# Shaping a nanobody against a Francisella LysR substrate binding domain

A lysine near the end of a helix is the landmark of this site, offering a binder both a positive charge and a long hydrocarbon stem. It belongs to the LysR substrate binding domain protein of Francisella tularensis subsp. holarctica, on a surface of helices, strands and loops.

Target sequence: MDSDYDLVIRMGNLVDSNLIVSPLRTVATKYVASHDFIQKHGQVTNPRQLENLPLIYGSVKRWSLISNKDKYTLHIHNNGIHVTSGRVMKQAALAGLGITRLVDIYVESDIKNGNLVEVLSDYTETTPLSIISLPVKYQLKRINSLIKYLKQHFNELYLEML

Starting nanobody (VHH): QVQLVESGGGLVQAGGSLRLSCAASGFSISEWVMWWYRQAPGKEREWVAAINTNGSRTWYADSVKGRFTISRDNAKNTVYLQMNSLKPEDTAVYYCNVRISSSGKPSYQYWGQGTQVTVSA

In silico complex, binder last:
Amino acid sequence: MDSDYDLVIRMGNLVDSNLIVSPLRTVATKYVASHDFIQKHGQVTNPRQLENLPLIYGSVKRWSLISNKDKYTLHIHNNGIHVTSGRVMKQAALAGLGITRLVDIYVESDIKNGNLVEVLSDYTETTPLSIISLPVKYQLKRINSLIKYLKQHFNELYLEML
Amino acid sequence: QVQLVESGGGLVQAGGSLRLSCAASGFSISEWVMWWYRQAPGKEREWVAAINTNGSRTWYADSVKGRFTISRDNAKNTVYLQMNSLKPEDTAVYYCNVRISSSGKPSYQYWGQGTQVTVSA
């Protein structure tokens, strides 16, 4: 944990017993493209197809695709559009520029309304999000109140920070 | 309980028409994109058509574009596939499909049992 921060939000299971873990929610990491992309490039049913399709990626260049029956690791080597934010990744996918990997908070309304199509849904990963604090910081009334506020309003705040 | 029931399949000669129906229950189709797929003997299931929640946008596979029309009647909770100018290669079991997603969970696909369409030369 960076000692300059009072709170950190992190994905994944944490094992450090020296920190206070305050659960926020579970997120699902989904693979999406536009209908126009799928119509042009065909259905995406096997993760190995990603090797030969346009991709939109951020800081995560190693995509681990695991299902009940299959496991595949994709290593992205500049074969696509590299961007710095989930909002830009979503907009590029909406424009039909490629397949992207995003947590569901970014894309669930676009999937529901049909502007984005989920592919490889058997390979969806679910991951806990948590607020992390030092015990001394957690005892502070203002920090504890902020944690409660974040837990209540996370989806709204996350989408606004985009 | 989400359920999709296809009907309207049958035997038809090449050049003919059929209209498939998909009656949904246990959810409202007005909230979701609805899909048609098909599976020919010995082949993988393939996408055929999709329609957004209010029907303002439709999408088709190249192999059926111009011949097939997807439509929906949200009041009847039913989706249709009008199939015209049928060809022997359209012979398949046709499936209705919905993809229901929930926040923080994997999406789940629901399939009907399918309806057989057979197009003779």
């Amino acid at each position: 944990m960076d000692s300059d921060y009072d709170l950190v939000i992190r994905m994944g299971n944490l094992v450090d017993s020296n920190l206070i873990v305050s659960p926020l929610r579970t997120v699902a990491t989904k693979y999406v493209a536009s209908h126009d992309f799928i119509q042009k490039h065909g259905q995406v049913t096997n993760p190995r197809q990603l090797e030969n399709l346009p991709l939109i990626y951020g800081s995560v260049k190693r995509w681990s695709l695991i299902s009940n029956k299959d496991k595949y690791t994709l290593h992205i080597h500049n074969n696509g559009i590299h961007v710095t934010s989930g909002r830009v990744m979503k907009q590029a996918a909406l424009a039909g520029l490629g397949i992207t990997r995003l947590v569901d908070i970014y894309v669930e309304s676009d999937i529901k309304n049909g502007n984005l199509v989920e592919v490889l849904s058997d390979y969806t990963e679910t991951t806990p999000l948590s607020i992390i604090s030092l015990p001394v910081k957690y005892q502070l009334k203002r920090i504890n109140s902020l944690i409660k506020y974040l837990k209540q309003h996370f989806n709204e705040l996350y989408l606004e920070m985009l | 309980q989400v359920q999709l029931v296809e009907s309207g399949g049958g035997l038809v000669q090449a050049g003919g028409s059929l209209r498939l129906s998909c009656a949904a229950s246990g959810f409202s189709i007005s909230e979701w994109v609805m899909w048609w797929y098909r599976q020919a003997p010995g082949k993988e299931r393939e996408w055929v058509a999709a329609i957004n929640t209010n029907g303002s946008r439709t999408w088709y596979a190249d192999s059926v574009k111009g011949r097939f029309t997807i439509s929906r009647d949200n009041a009847k909770n039913t989706v249709y596939l009008q199939m015209n100018s049928l060809k022997p290669e359209d012979t398949a079991v046709y499936y209705c499909n919905v993809r229901i997603s929930s926040s923080g969970k994997p999406s789940y696909q629901y399939w009907g049992q399918g309806t057989q369409v057979t197009v003779s030369a």

Every structure here is computed, and every effect on binding comes from calculation rather than experiment. Numbering runs sequentially along each chain, without an antibody scheme, and edits always refer to the nanobody.

In the starting model, CDR1 meets that lysine, target K112, with a salt bridge from E31 and the ring of W32. Binder W35 and W59 rest against target H35, while CDR3 hydrogen-bonds to target R25, K30, D104, E108 and E118.

## CDR3 beside target D104 and E108

G104P, in CDR3, comes out far behind the starting design in the prediction. The glycine's backbone hydrogen-bonds to target D104, whereas the variant cannot be placed reliably on the target. Proline has no amide hydrogen and restricts the backbone, and either property could upset this loop.

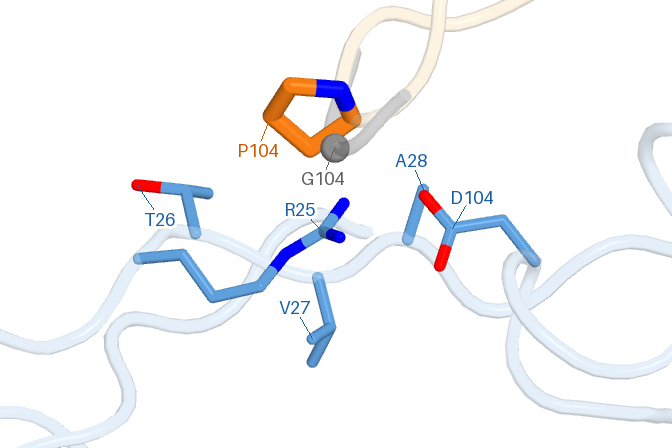
G104P near target R25, A28 and D104, with the old residue in gray, the new side chain in orange and target residues in blue. Here and below, any dashes link polar atoms that lie close in one sampled model; the discussion ignores those that don't recur across predictions.

V33R+G104N+P106V+S107N, spanning CDR1 and CDR3, also falls far behind the start. Originally, binder V33 skims target I111 through G114, P106 lies against target T124 and T126, and S107 hydrogen-bonds to target K30 and E118. With no dependable model of the new complex, the loss cannot be pinned on one edit.

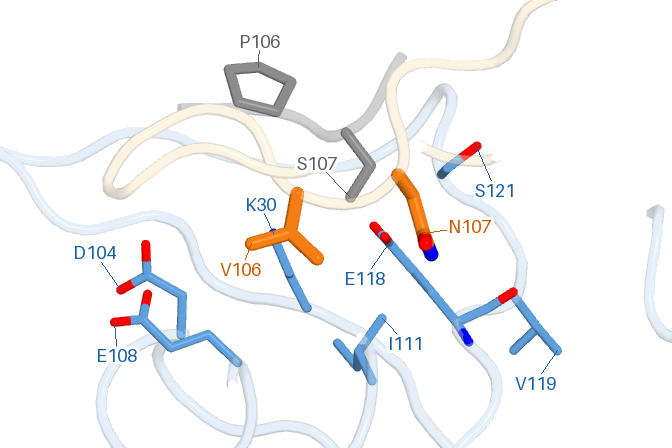
S107N and P106V laid onto the earlier pose, near target K30, E118 and S121.

With G104R alone, the prediction again puts the variant far behind. Arginine might seem a natural partner for target D104, but no credible binding arrangement emerges. Taken with the proline result, this suggests that the position needs glycine's small size or backbone freedom.

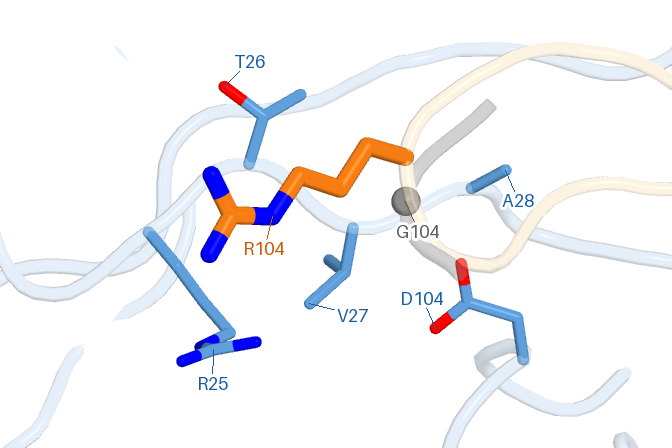
G104R beside target D104 and R25 through A28.

W35F+S101T+S103T+G104A lands far behind as well. In the start, CDR1's W35 covers target H35 and V117, while in CDR3, S101 grazes target K30 and S103 hydrogen-bonds to target R25 and E108. Each edit is chemically modest, yet together they leave the nanobody's placement uncertain. Losing the glycine is a plausible cause, though it is not isolated here.

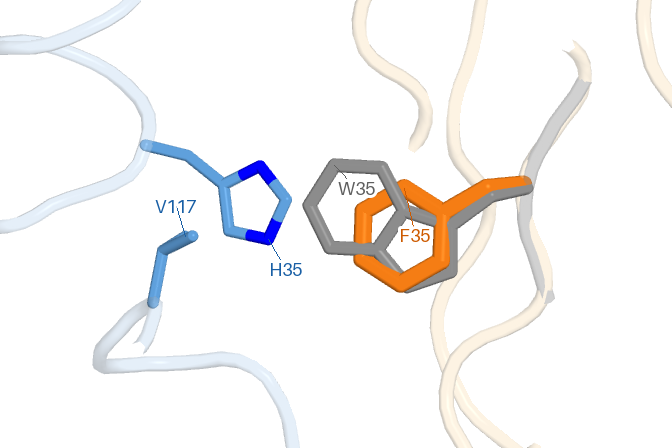
W35F superimposed on the earlier pose, with target H35 and V117.

S103L, in CDR3, comes out ahead in the prediction and becomes the best design so far. Where serine hydrogen-bonds to target R25 and E108, leucine holds R25 through its backbone and lays its side chain across target D104, I105 and E108. Binder S101 picks up a hydrogen bond to target E108. The likely benefit is added nonpolar contact, since even acidic residues have carbon stems to lean on.

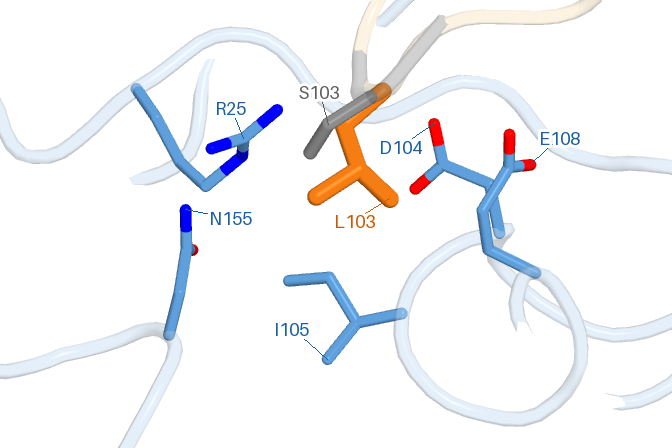
S103L among target R25, D104, I105 and E108.

## CDR1 around target K112

Adding W32Y in CDR1 leaves the prediction about level with the S103L design, so the edit is not kept. Tryptophan leans on target K112, while the smaller tyrosine only brushes it. The full indole contact appears to be dispensable.

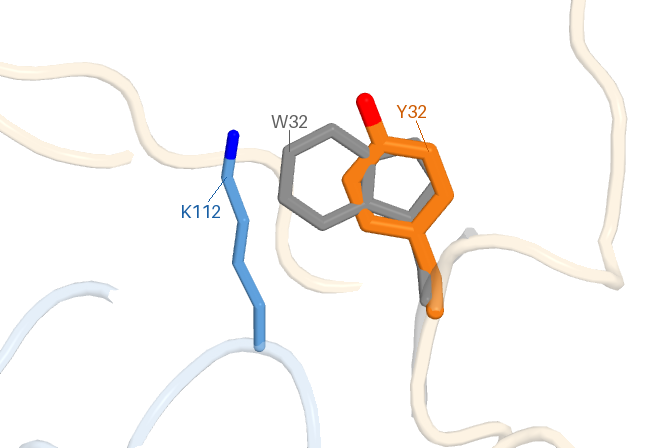
W32Y next to target K112.

One position along, V33I comes out behind the best design so far. Valine makes faint contact with target I111 through G114, and isoleucine settles against G114. That looks like closer packing, so the contacts do not explain the setback.

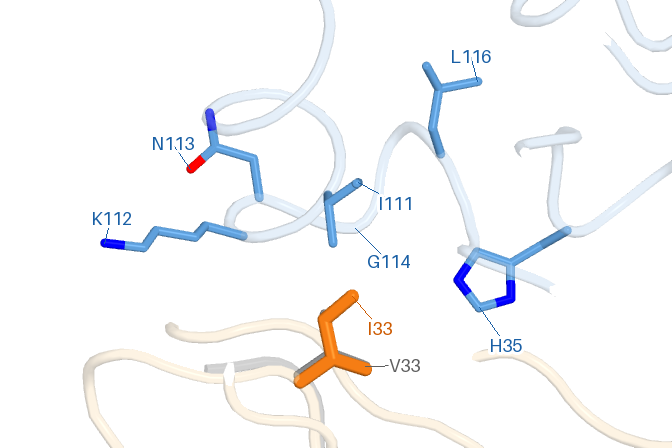
V33I facing target I111, K112, N113 and G114.

E31D, also in CDR1, finishes roughly even and is set aside. In the S103L model, the glutamate's original salt bridge to target K112 has already faded to a glancing contact, and aspartate is similarly peripheral. Shortening a side chain that does so little probably costs little.

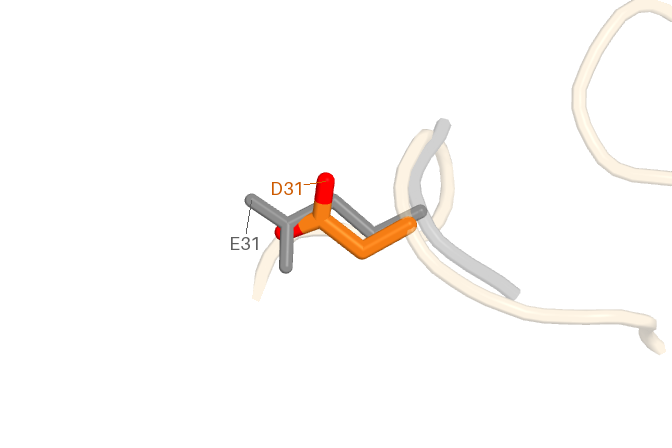
E31D, with no target residue close enough to be drawn.

## The loops along target D104 to E118

N52A+R57F+S102A+L103Y drops far behind the S103L design in the prediction. Before the edits, CDR2's N52 grazes target N113 and R57 hydrogen-bonds to target N115, while CDR3's S102 lightly meets target K30, D104 and E108. The variant has no trustworthy docked structure. Phenylalanine cannot replace arginine's hydrogen bond, and tyrosine may crowd the leucine's patch, but these possibilities cannot be separated.

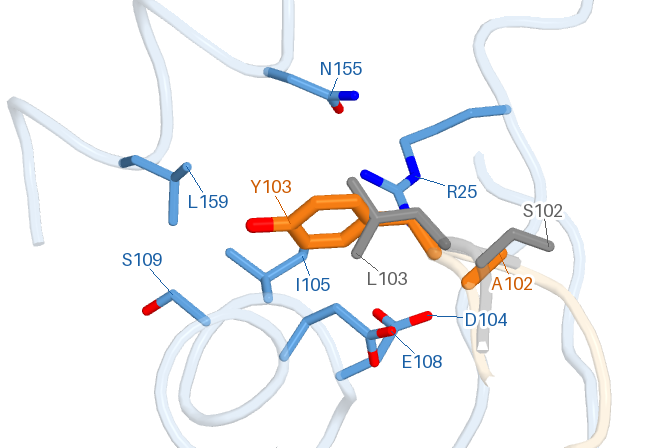
L103Y and S102A near target R25, D104, I105 and E108.

For E31K+S101F+L103Y+G104V, the result is likewise far behind, with no settled position on the target. The edits put a positive charge near target K112, remove the serine hydroxyl that bonds to target E108, enlarge the leucine and replace the glycine. Any of these could contribute, and the outcome matches the other variants lacking binder G104.

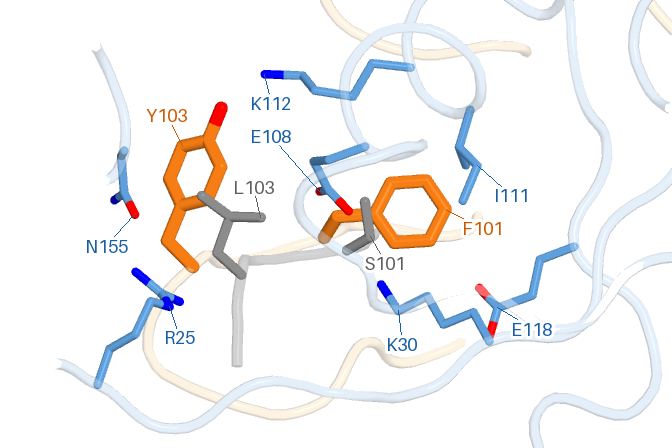
L103Y and S101F overlaid on the earlier pose, near target R25, E108, I111 and K112.

E31D+W32Y+V33I+S101I moves ahead in the prediction, and all four edits join S103L in the best design so far. Binder D31 stays marginal, Y32 rests on target K112, and I33 makes a backbone-to-backbone hydrogen bond with K112 while contacting target G114. In CDR3, position 101 trades its hydrogen bond to target E108 for packing against target I111 and K112. Elsewhere, binder T53 gains contact with target N113, and framework W47 loses contact with target Q43.

It is tempting to credit S101I, because the other edits are individually level or behind, and isoleucine suits a nonpolar patch. However, it is never tested alone, and the new backbone bond suggests that the edits may work together to seat the loops differently.

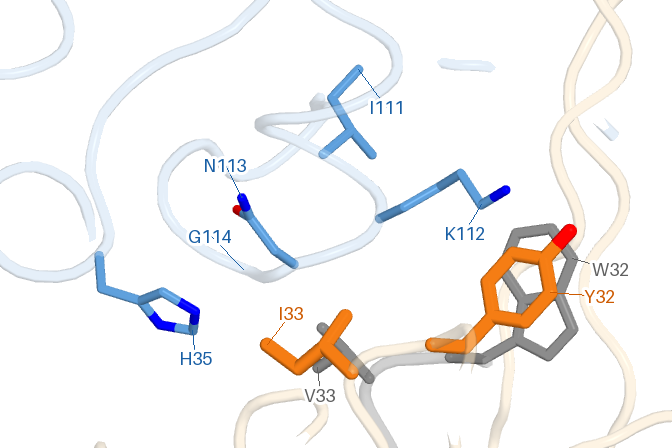
V33I and W32Y beside target I111 through G114.

On this new background, the CDR3 edit S107R comes out far behind. Serine hydrogen-bonds to target E118, and although arginine could in principle form a salt bridge there, the variant finds no convincing fit. It may be too long for the space, or be repelled by nearby target K30.

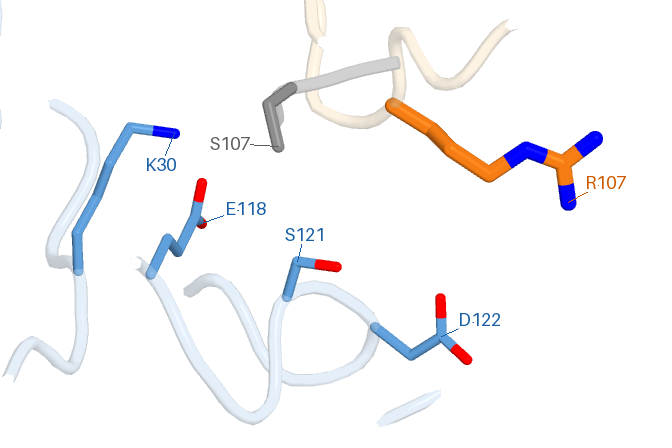
S107R placed on the earlier pose, with target K30, E118, S121 and D122.

## CDR2 and the surface around target H35

T53S, in CDR2, comes out ahead and is carried forward into the best design so far. Serine keeps threonine's contact with target N113 and adds a hydrogen bond between their backbones. Binder W59 also gains a hydrogen bond to target D36. Removing the methyl group plausibly lets the loop sit closer.

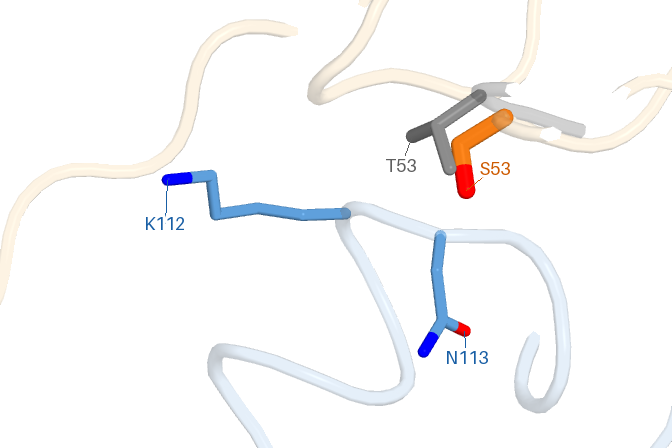
T53S alongside target K112 and N113.

The prediction places D31E+W35S+K105I+P106S, across CDR1 and CDR3, far behind. Beforehand, binder D31 is only just in reach of target K112 and N113, W35 covers target H35 and V117, the K105 backbone bonds to target K30, and P106 rests on target T124. The variant's binding geometry is unresolved. Losing the large aromatic ring or the rigid proline could explain this, but neither is tested separately.

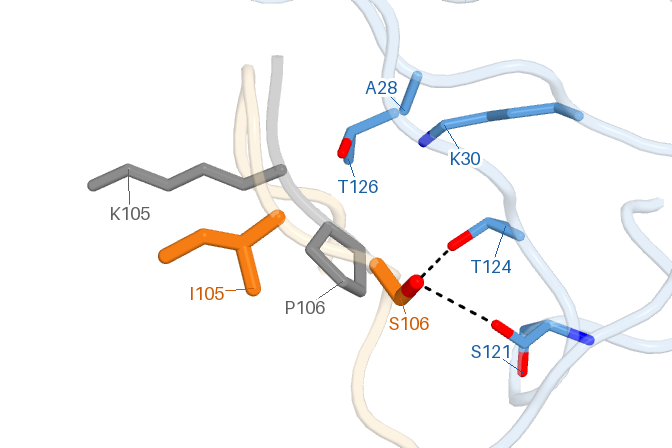
P106S and K105I near target K30, T124 and T126.

W59N, in CDR2, trails the best design so far in the prediction. Asparagine still contacts target H35, but hydrogen-bonds to target Q39 instead of D36. The smaller amide presumably cannot match tryptophan's broad surface, or the new bond is a poorer substitute.

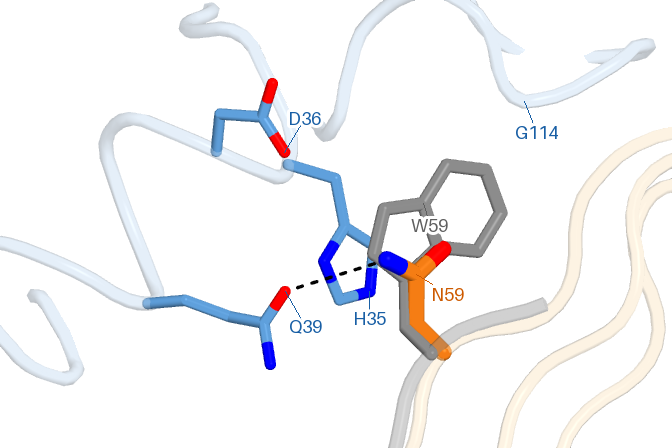
W59N with target H35, D36 and Q39.

S53G, in the same loop, also comes out behind. The backbone hydrogen bond to target N113 disappears, leaving a faint contact, and binder I33 loses its packing against that residue too. Serine thus leads both threonine and glycine, perhaps because it is small enough to fit while still steadying the loop.

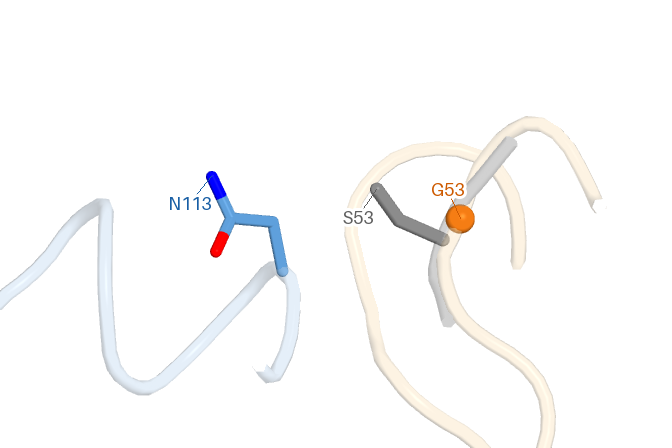
S53G beside target N113.

## The whole interface

The best design overall is E31D+W32Y+V33I+T53S+S101I+S103L. It comes out far ahead of the start in the prediction, with a confidently modelled interface.

Final sequence: QVQLVESGGGLVQAGGSLRLSCAASGFSISDYIMWWYRQAPGKEREWVAAINSNGSRTWYADSVKGRFTISRDNAKNTVYLQMNSLKPEDTAVYYCNVRIISLGKPSYQYWGQGTQVTVSA

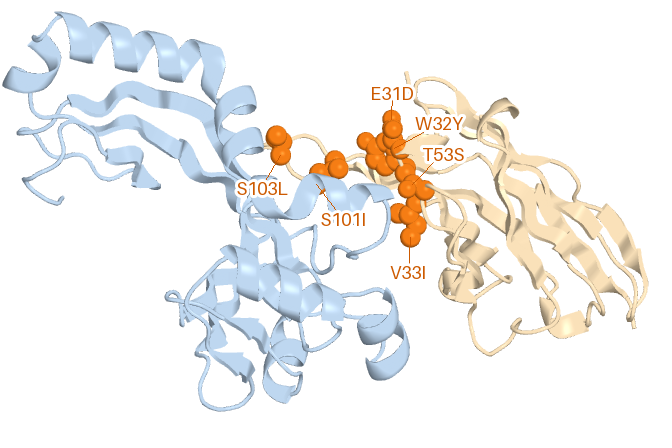
The final complex, with the target in pale blue, the binder in pale orange and side chains that differ from the start as orange spheres.

Along target D104 to K112, the predictions favor medium-sized aliphatic side chains: binder L103 across target R25, D104, I105 and E108, and binder I101 against target I111 and K112. At the helix end they favor close backbone pairing, binder I33 with target K112 and a small S53 with target N113, beside an aromatic at binder position 32. The support for I33 and I101 comes only from a combined variant.

Around target H35, the favored design keeps large aromatics at binder W35, W47 and W59, with binder R57 forming a salt bridge to target D36. In CDR3, it keeps G104 for the backbone bond to target D104, P106 against target T124, and a short, polar S107 for target E118.

The predictions argue against replacing binder G104, putting arginine at 107, or shrinking W59 to asparagine and S53 to glycine. A nearby acidic residue is not reason enough to add arginine here, where fit and backbone geometry appear to matter more than charge matching.